# A nanobody against ribosomal protein bL21c

## The starting interface

The starting design is a nanobody that lays its CDR2 along a strand of the target, the large ribosomal subunit protein bL21c from Pelagomonadales.

Target sequence: MKYAVIEIGGKQLLVEEGKYYATNRLPHKAGSSLSLQRILLCNDKGRRLVGHPYIENLESVEIKATVLEHFKDSKITVFKMKPKKKTRWTKGHRQAQTRIMIDKIETKPN

Starting nanobody: EVQLVESGGGLVQPGGSLRLSCAASGFTISSYYMAWFRQAPGKEREFVAESGDPGVIAYGASVVGRFTMSRDDSKNTVYLQMNSLRAEDTAVYYCAARTKDTPPDEPDYWGQGTLVTVSS

Co-folded model of the target and the binder:
């Protein structure tokens, strides 16, 4: 089983090879290839690498992703409690997001 | 004065490798998105690679798997390691810098370029 914990867009994600995930908007076009370098943990079929907090030897681990699309999240509206004032609800705010496919999670033997 | 100075270009055989460098002066690259672009004769400028968001390096589809970008903030320098070079990689390679708010295809600063020729 291939999985990793990465940090992207200021958030940590548990990702698996061959699955897709949403993250905060990245500036790259759909189809762009990404090398993800902030890796906290990687498990490649039982071989486990653990960072402190990040794996420093990036030659020992490779995580590649592809930008699939950019979209705005259809989540419930951002609610901000204004001090005792009226405007409790704003028109629905959607977070700009990017969907990425995790193409490869691989470790290299020492 | 802001300057980006590319170096390391030259003539190389197909399948060969080159490492480009881009030394920045007049600003500190640590807070900038640094990028490589290239332009072949008669073609539009093409995105090659960018390092800006922490822990993310993006590559253009034509170079993915062959080129590796890195940066060394302590030397104020970015690098492009080019492997498995092909004739279609022949171009002038440009280093570029932008702030987060600048569109990716319109960097704030450009270098003068370094010519890479891949030919037998």
């Amino acid at each position: 089983m291939k999985y990793a914990v990465i940090e992207i867009g200021g958030k940590q994600l548990l990702v698996e090879e061959g699955k897709y995930y949403a993250t905060n908007r990245l500036p790259h076009k759909a189809g762009s290839s990404l090398s993800l370098q902030r890796i906290l943990l990687c498990n490649d079929k039982g071989r486990r690498l653990v960072g402190h907090p990040y794996i420093e030897n990036l030659e020992s681990v490779e995580i590649k992703a592809t930008v699939l699309e950019h979209f705005k999240d259809s989540k419930i509206t951002v609610f901000k409690m204004k001090p005792k004032k009226k405007t409790r609800w704003t028109k629905g705010h959607r977070q700009a997001q990017t969907r990425i496919m995790i193409d490869k999670i691989e470790t290299k033997p020492n | 004065e802001v300057q980006l100075v590319e170096s390391g270009g030259g003539l190389v055989q197909p399948g060969g490798s080159l490492r480009l460098s881009c030394a920045a002066s007049g600003f500190t690259i640590s807070s900038y998105y640094m990028a490589w672009f290239r332009q072949a004769p008669g073609k539009e400028r093409e995105f090659v690679a960018e390092s800006g968001d922490p822990g993310v390096i993006a590559y253009g589809a034509s170079v993915v798997g062959r080129f590796t970008m890195s940066r060394d903030d302590s030397k104020n320098t970015v690098y492009l390691q080019m492997n498995s070079l092909r004739a279609e990689d022949t171009a002038v390679y440009y280093c570029a810098a932008r702030t987060k708010d600048t569109p990716p295809d319109e960097p704030d600063y450009w270098g003068q370029g370094t010519l890479v020729t891949v030919s037998s």

Residues are numbered sequentially along each chain. All structures and binding effects described here come from computation, not from measurement.

The binder's Gly55, Ile57 and Tyr59 form backbone-to-backbone hydrogen bonds with the target's Gln37, Ser35 and Ser33, respectively, much as neighbouring strands pair in a sheet. Nearby binder side chains reach the target's Ile8, Leu26, His28, Leu34 and Arg38.

Each mutant is made from, and compared with, the reference: the best design so far. Replacements are always in the binder, and the contact partners named for them belong to the target.

## CDR2 along the target strand

Y59I replaces the tyrosine whose backbone pairs with Ser33. The mutant is predicted to bind more weakly and has no reliable placement on the target. Isoleucine keeps the same backbone groups, so the tyrosine side chain probably contributes something of its own.

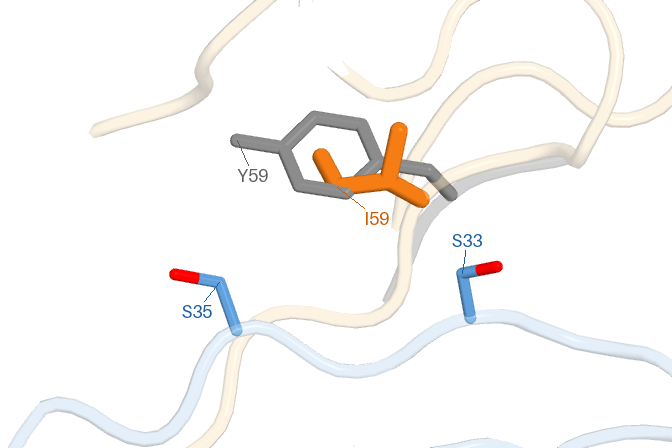
Y59I beside the target's Ser33 and Ser35, with the old side chain in gray, the new one in orange and target residues in blue. The close-ups each come from a single predicted structure, whose polar contacts are dashed; the text counts only contacts that most of the models share.

P54S/V56H changes a proline resting against Arg38 and a valine touching Ile8 and Leu34. Predicted binding is much weaker, and the docking becomes uncertain. Added flexibility at 54 or a bulky, polar ring at 56 could be responsible, but this mutant cannot separate them.

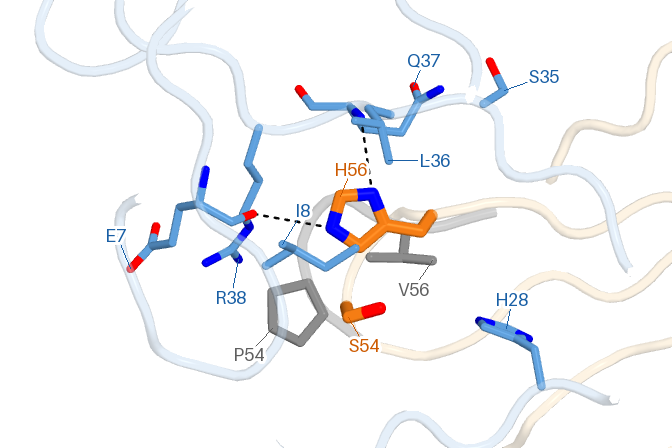
P54S/V56H with target residues including Ile8, His28, Leu36 and Arg38.

A58Y puts an aromatic ring where alanine's methyl group meets His28. This mutant is expected to bind far more weakly, with no trustworthy arrangement of the complex. The ring may be too large for the space.

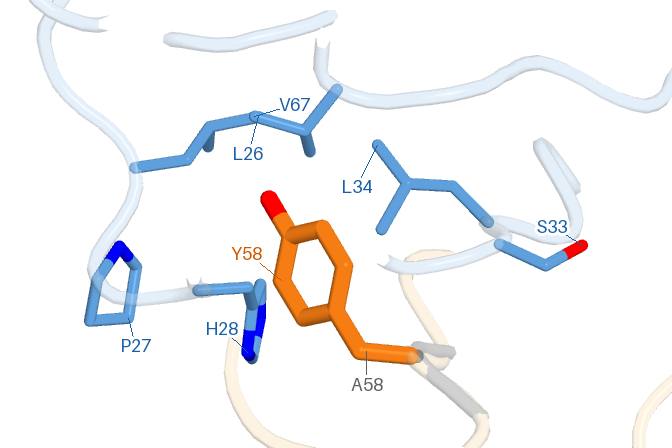
A58Y overlaid on the earlier design's pose, near the target's His28, Ser33 and Leu34.

A58N gives the same His28 contact a smaller, polar replacement. Predicted binding again drops sharply, and the nanobody's position is unresolved. Even an amide may crowd the site or be buried without a hydrogen-bond partner.

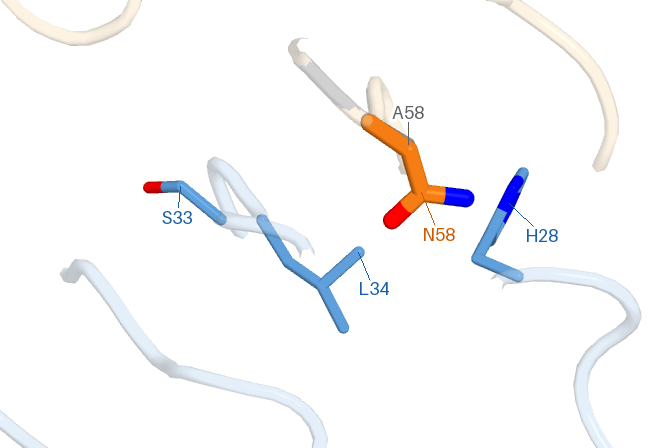
A58N overlaid on the earlier design's pose, with the target's His28, Ser33 and Leu34.

## Around Pro27 and His28, and the other CDRs

E50S shortens a glutamate that also lies against His28. The prediction is for weaker binding, without a dependable pose. Serine may be too short to reach the histidine, and it also lacks the negative charge.

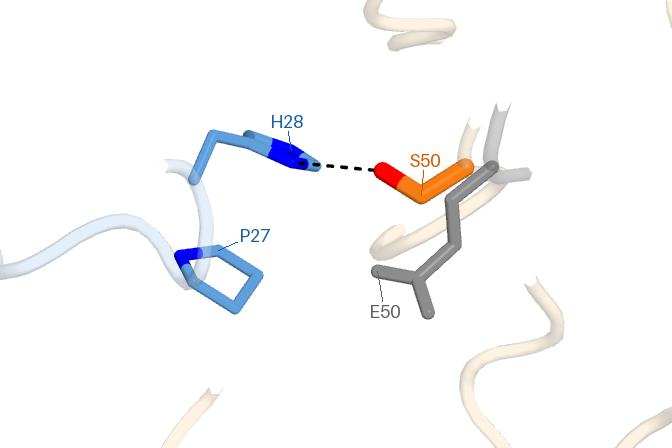
E50S near the target's Pro27 and His28.

S31T/K100P alters Ser31 in CDR1 and Lys100 in CDR3, neither of which touches the target consistently. The pair is predicted to bind more weakly, and its placement is uncertain. The contacts do not explain this result.

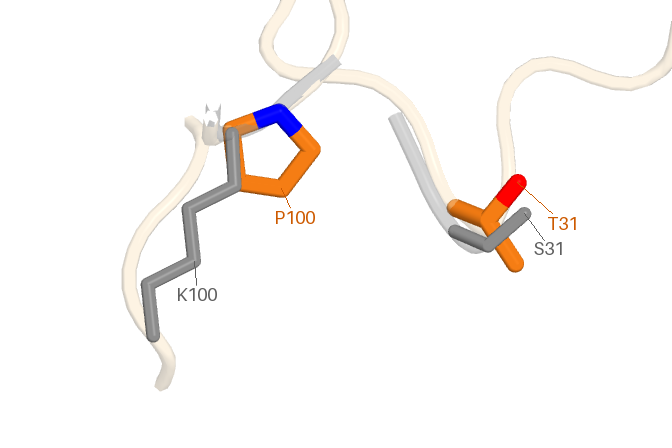
S31T/K100P, with no target residue close enough to be drawn.

G55V/R98N replaces the glycine paired with Gln37 and a CDR3 arginine that just grazes Pro27. Modelled binding weakens, and no convincing complex emerges. Branched valine might fit poorly where glycine sat, but the loss of the arginine could equally matter.

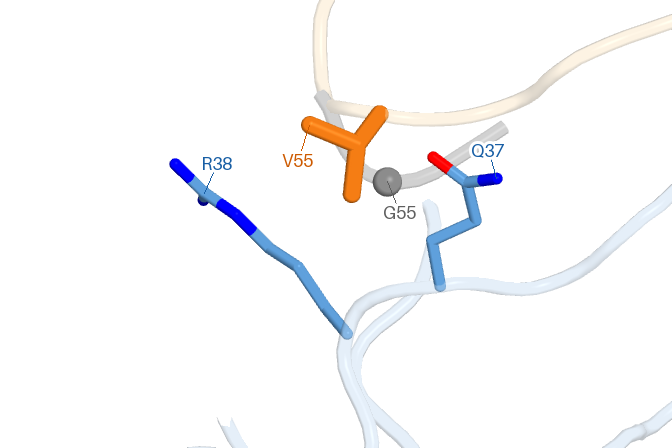
G55V overlaid on the earlier design's pose, beside the target's Gln37 and Arg38.

## Facing the stretch from Ser33 to Arg38

I57E introduces a charge where isoleucine pairs with the backbone of Ser35 and leans against Gln37. Much weaker binding is predicted, with the pose left in doubt. Isoleucine favors an extended strand and offers a nonpolar surface, and glutamate probably serves less well in both roles.

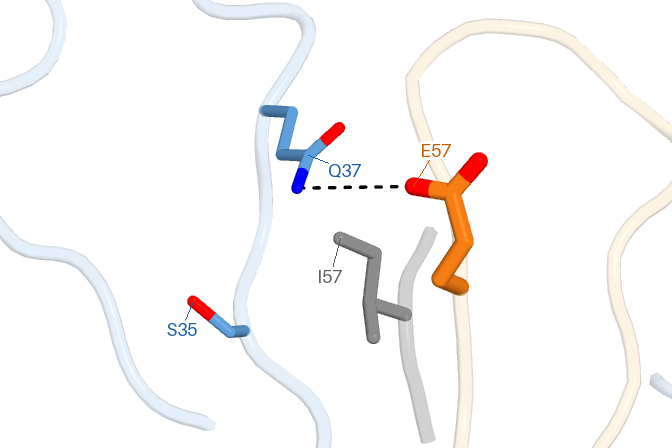
I57E with the target's Ser35 and Gln37.

G55N/A58T enlarges both the glycine bonded to Gln37 and the alanine against His28. The mutant is predicted to bind far more weakly and cannot be placed reliably. Crowding at 58 would fit the earlier results, although Asn55 may share the blame.

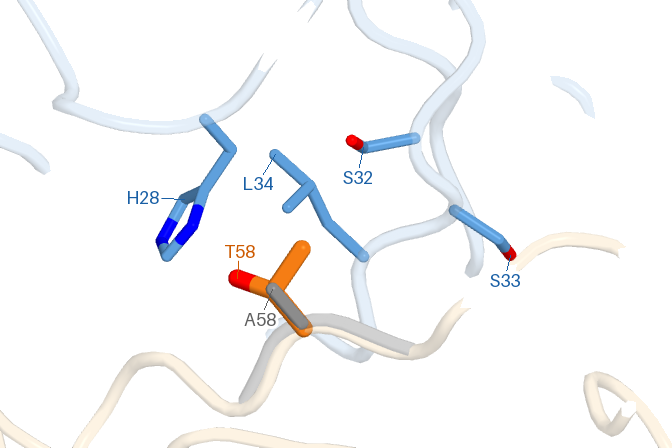
A58T overlaid on the earlier design's pose, near the target's His28, Ser33 and Leu34.

G55S adds a short hydroxyl side chain to the position paired with Gln37. It is predicted to bind more tightly and becomes the reference. Ser55 keeps the backbone hydrogen bond and also touches Arg38. Serine seems small enough to add contact without disturbing the pairing.

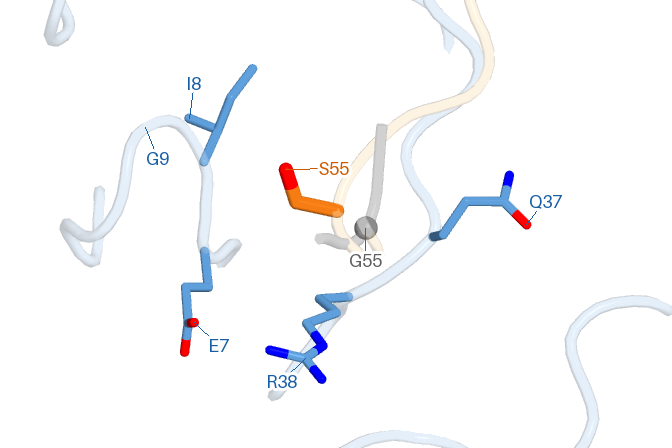
G55S among the target's Glu7, Ile8, Gly9, Gln37 and Arg38.

P54S, now on its own, removes the proline ring that lies against Arg38. Predicted binding is far weaker, and the docking is unreliable. Proline restricts the backbone, so it may hold CDR2 in a shape that fits the target.

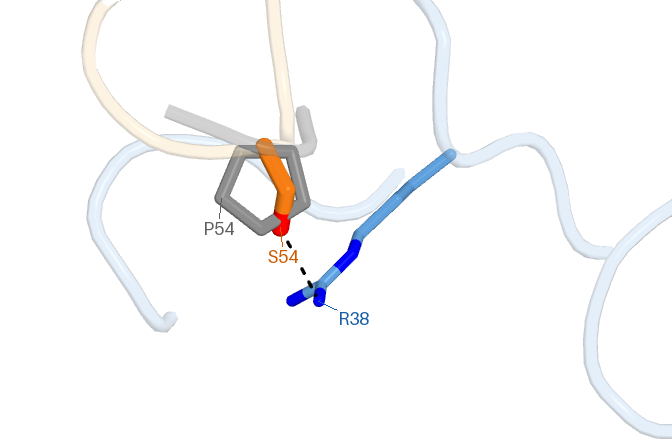
P54S beside the target's Arg38.

V56A/A58G trims the valine touching Ile8 and Leu34, along with the alanine touching His28. Tighter binding is predicted, and both replacements pass into the reference. Ala56 now sits against Leu34 and Leu36, while Gly58 only brushes His28, Ser33 and Leu34.

Elsewhere, the binder's Tyr33 and Asp53 gain contact with the target's Pro27, and Asp53 hydrogen-bonds to His28, although Ser55 loses its contact with Arg38. Less bulk may let CDR2 settle differently, but this mutant alone cannot assign the credit.

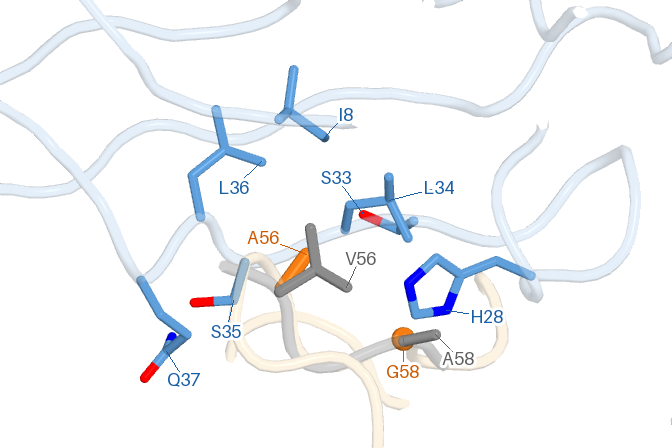
V56A/A58G with target residues including Ile8, His28, Leu34 and Leu36.

## CDR2 side chains and their neighbours

I57E is tried on this new reference, where isoleucine still pairs with Ser35 and touches Gln37. The mutant is expected to bind more weakly. Glu57 retains the backbone bond but loses the Gln37 contact, suggesting that the isoleucine side chain matters in addition to the pairing.

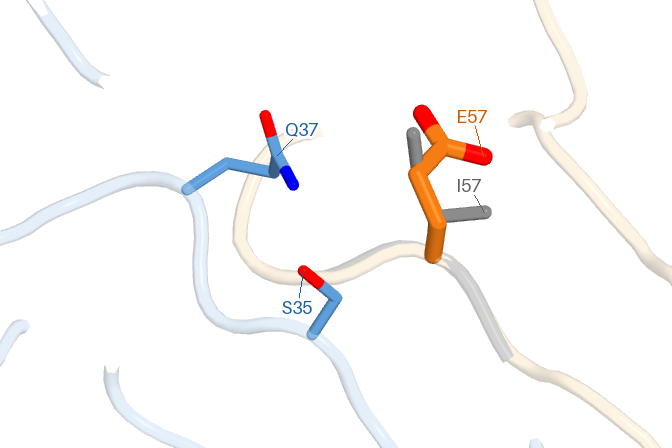
I57E next to the target's Ser35 and Gln37.

P54N swaps the proline at Arg38 for an amide side chain. Predicted binding falls steeply. Asn54 makes only glancing contact with Gln37 and Arg38, and its neighbour Asp53 loses its contacts with Pro27 and His28, hydrogen bond included. The proline appears to position the residue before it.

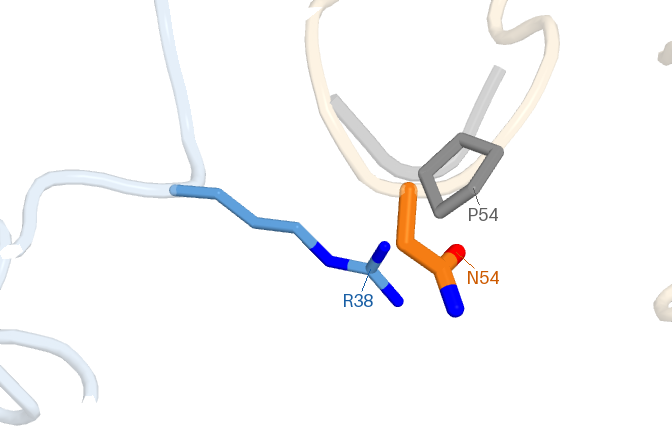
P54N near the target's Arg38.

Y59N replaces a tyrosine that, in this reference, both pairs with Ser33 and rests against Ser35. Binding is predicted to be much weaker, and the complex has no well-defined arrangement. Neither isoleucine nor asparagine has stood in for tyrosine, which suggests that its broad ring helps support the paired strands.

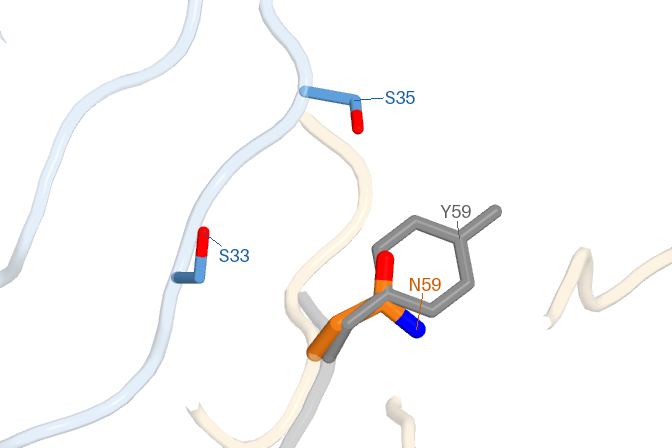
Y59N with the target's Ser33 and Ser35.

P54S is also made on this reference, again removing the ring that meets Arg38. The mutant is predicted to bind far more weakly. Ser54 does hydrogen-bond to Arg38, but Asp53 once more loses Pro27 and His28. A new hydrogen bond apparently cannot make up for the loop shape that proline provides.

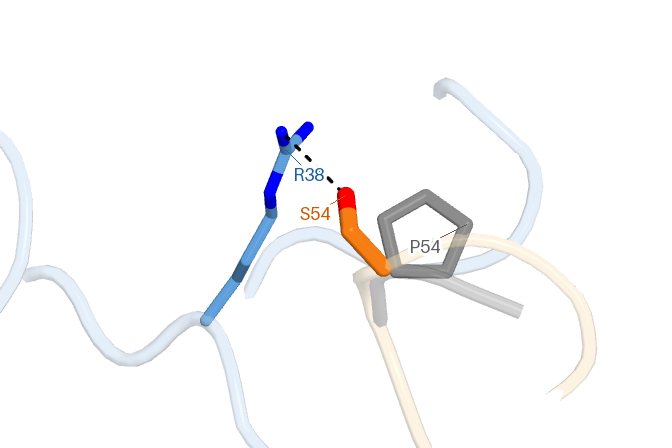
P54S and the target's Arg38.

G58A restores a methyl group where glycine only skims His28, Ser33 and Leu34. This mutant is predicted to bind more tightly and becomes the reference. Ala58 sits against His28 again, probably filling a space that glycine leaves open and larger residues overfill.

This design differs from the G55S reference only by V56A. The earlier gain can therefore be traced to Ala56 rather than Gly58.

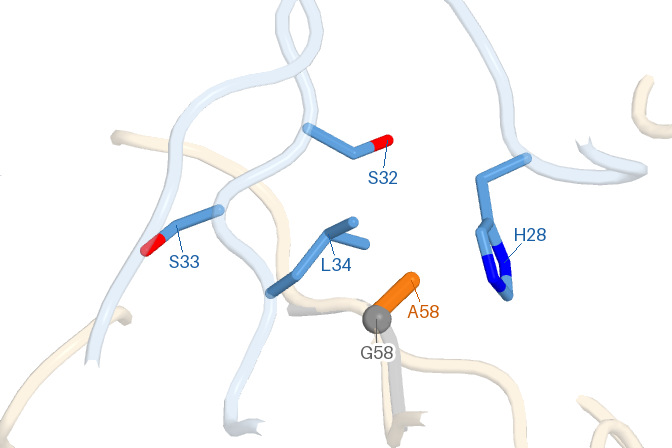
G58A with the target's His28, Ser32, Ser33 and Leu34.

## What the target asks of a binder

The best design overall is G55S/V56A. It is predicted to bind much more tightly than the starting nanobody, and its interface is modelled with confidence.

Final sequence: EVQLVESGGGLVQPGGSLRLSCAASGFTISSYYMAWFRQAPGKEREFVAESGDPSAIAYGASVVGRFTMSRDDSKNTVYLQMNSLRAEDTAVYYCAARTKDTPPDEPDYWGQGTLVTVSS

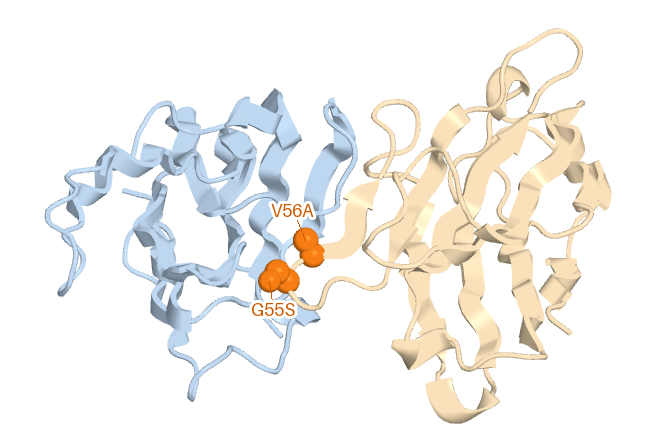
The whole final complex, with the target in pale blue, the binder in pale orange and the side chains that differ from the start as orange spheres.

The predictions favor a CDR2 that pairs through the backbone at positions 55, 57 and 59 with the target's Gln37, Ser35 and Ser33. Along this stretch they favor small side chains at three positions. Serine suits 55, where in the final complex it also touches the target's Ile8 and hydrogen-bonds to the backbone of Glu7. Alanine suits 56, against the target's Leu34 and Leu36, and also 58, against His28.

They also favor keeping the binder's nonpolar Ile57 against Gln37, its aromatic Tyr59, and its rigid Pro54 against Arg38. That proline seems to hold Asp53 at the target's Pro27 and His28. The binder's Tyr33 and Arg98 meet Pro27 too, while Pro104 reaches the target's Lys29 and Val64 touches Ser33, though none of these was tested alone. Glu50 is best retained on the evidence of E50S, despite not being among the final contacts.

The predictions argue against serine or asparagine in place of Pro54, a negative charge at 57, and smaller residues at 59. Position 58 appears to need a close fit, with glycine too small and the tested residues larger than alanine too bulky.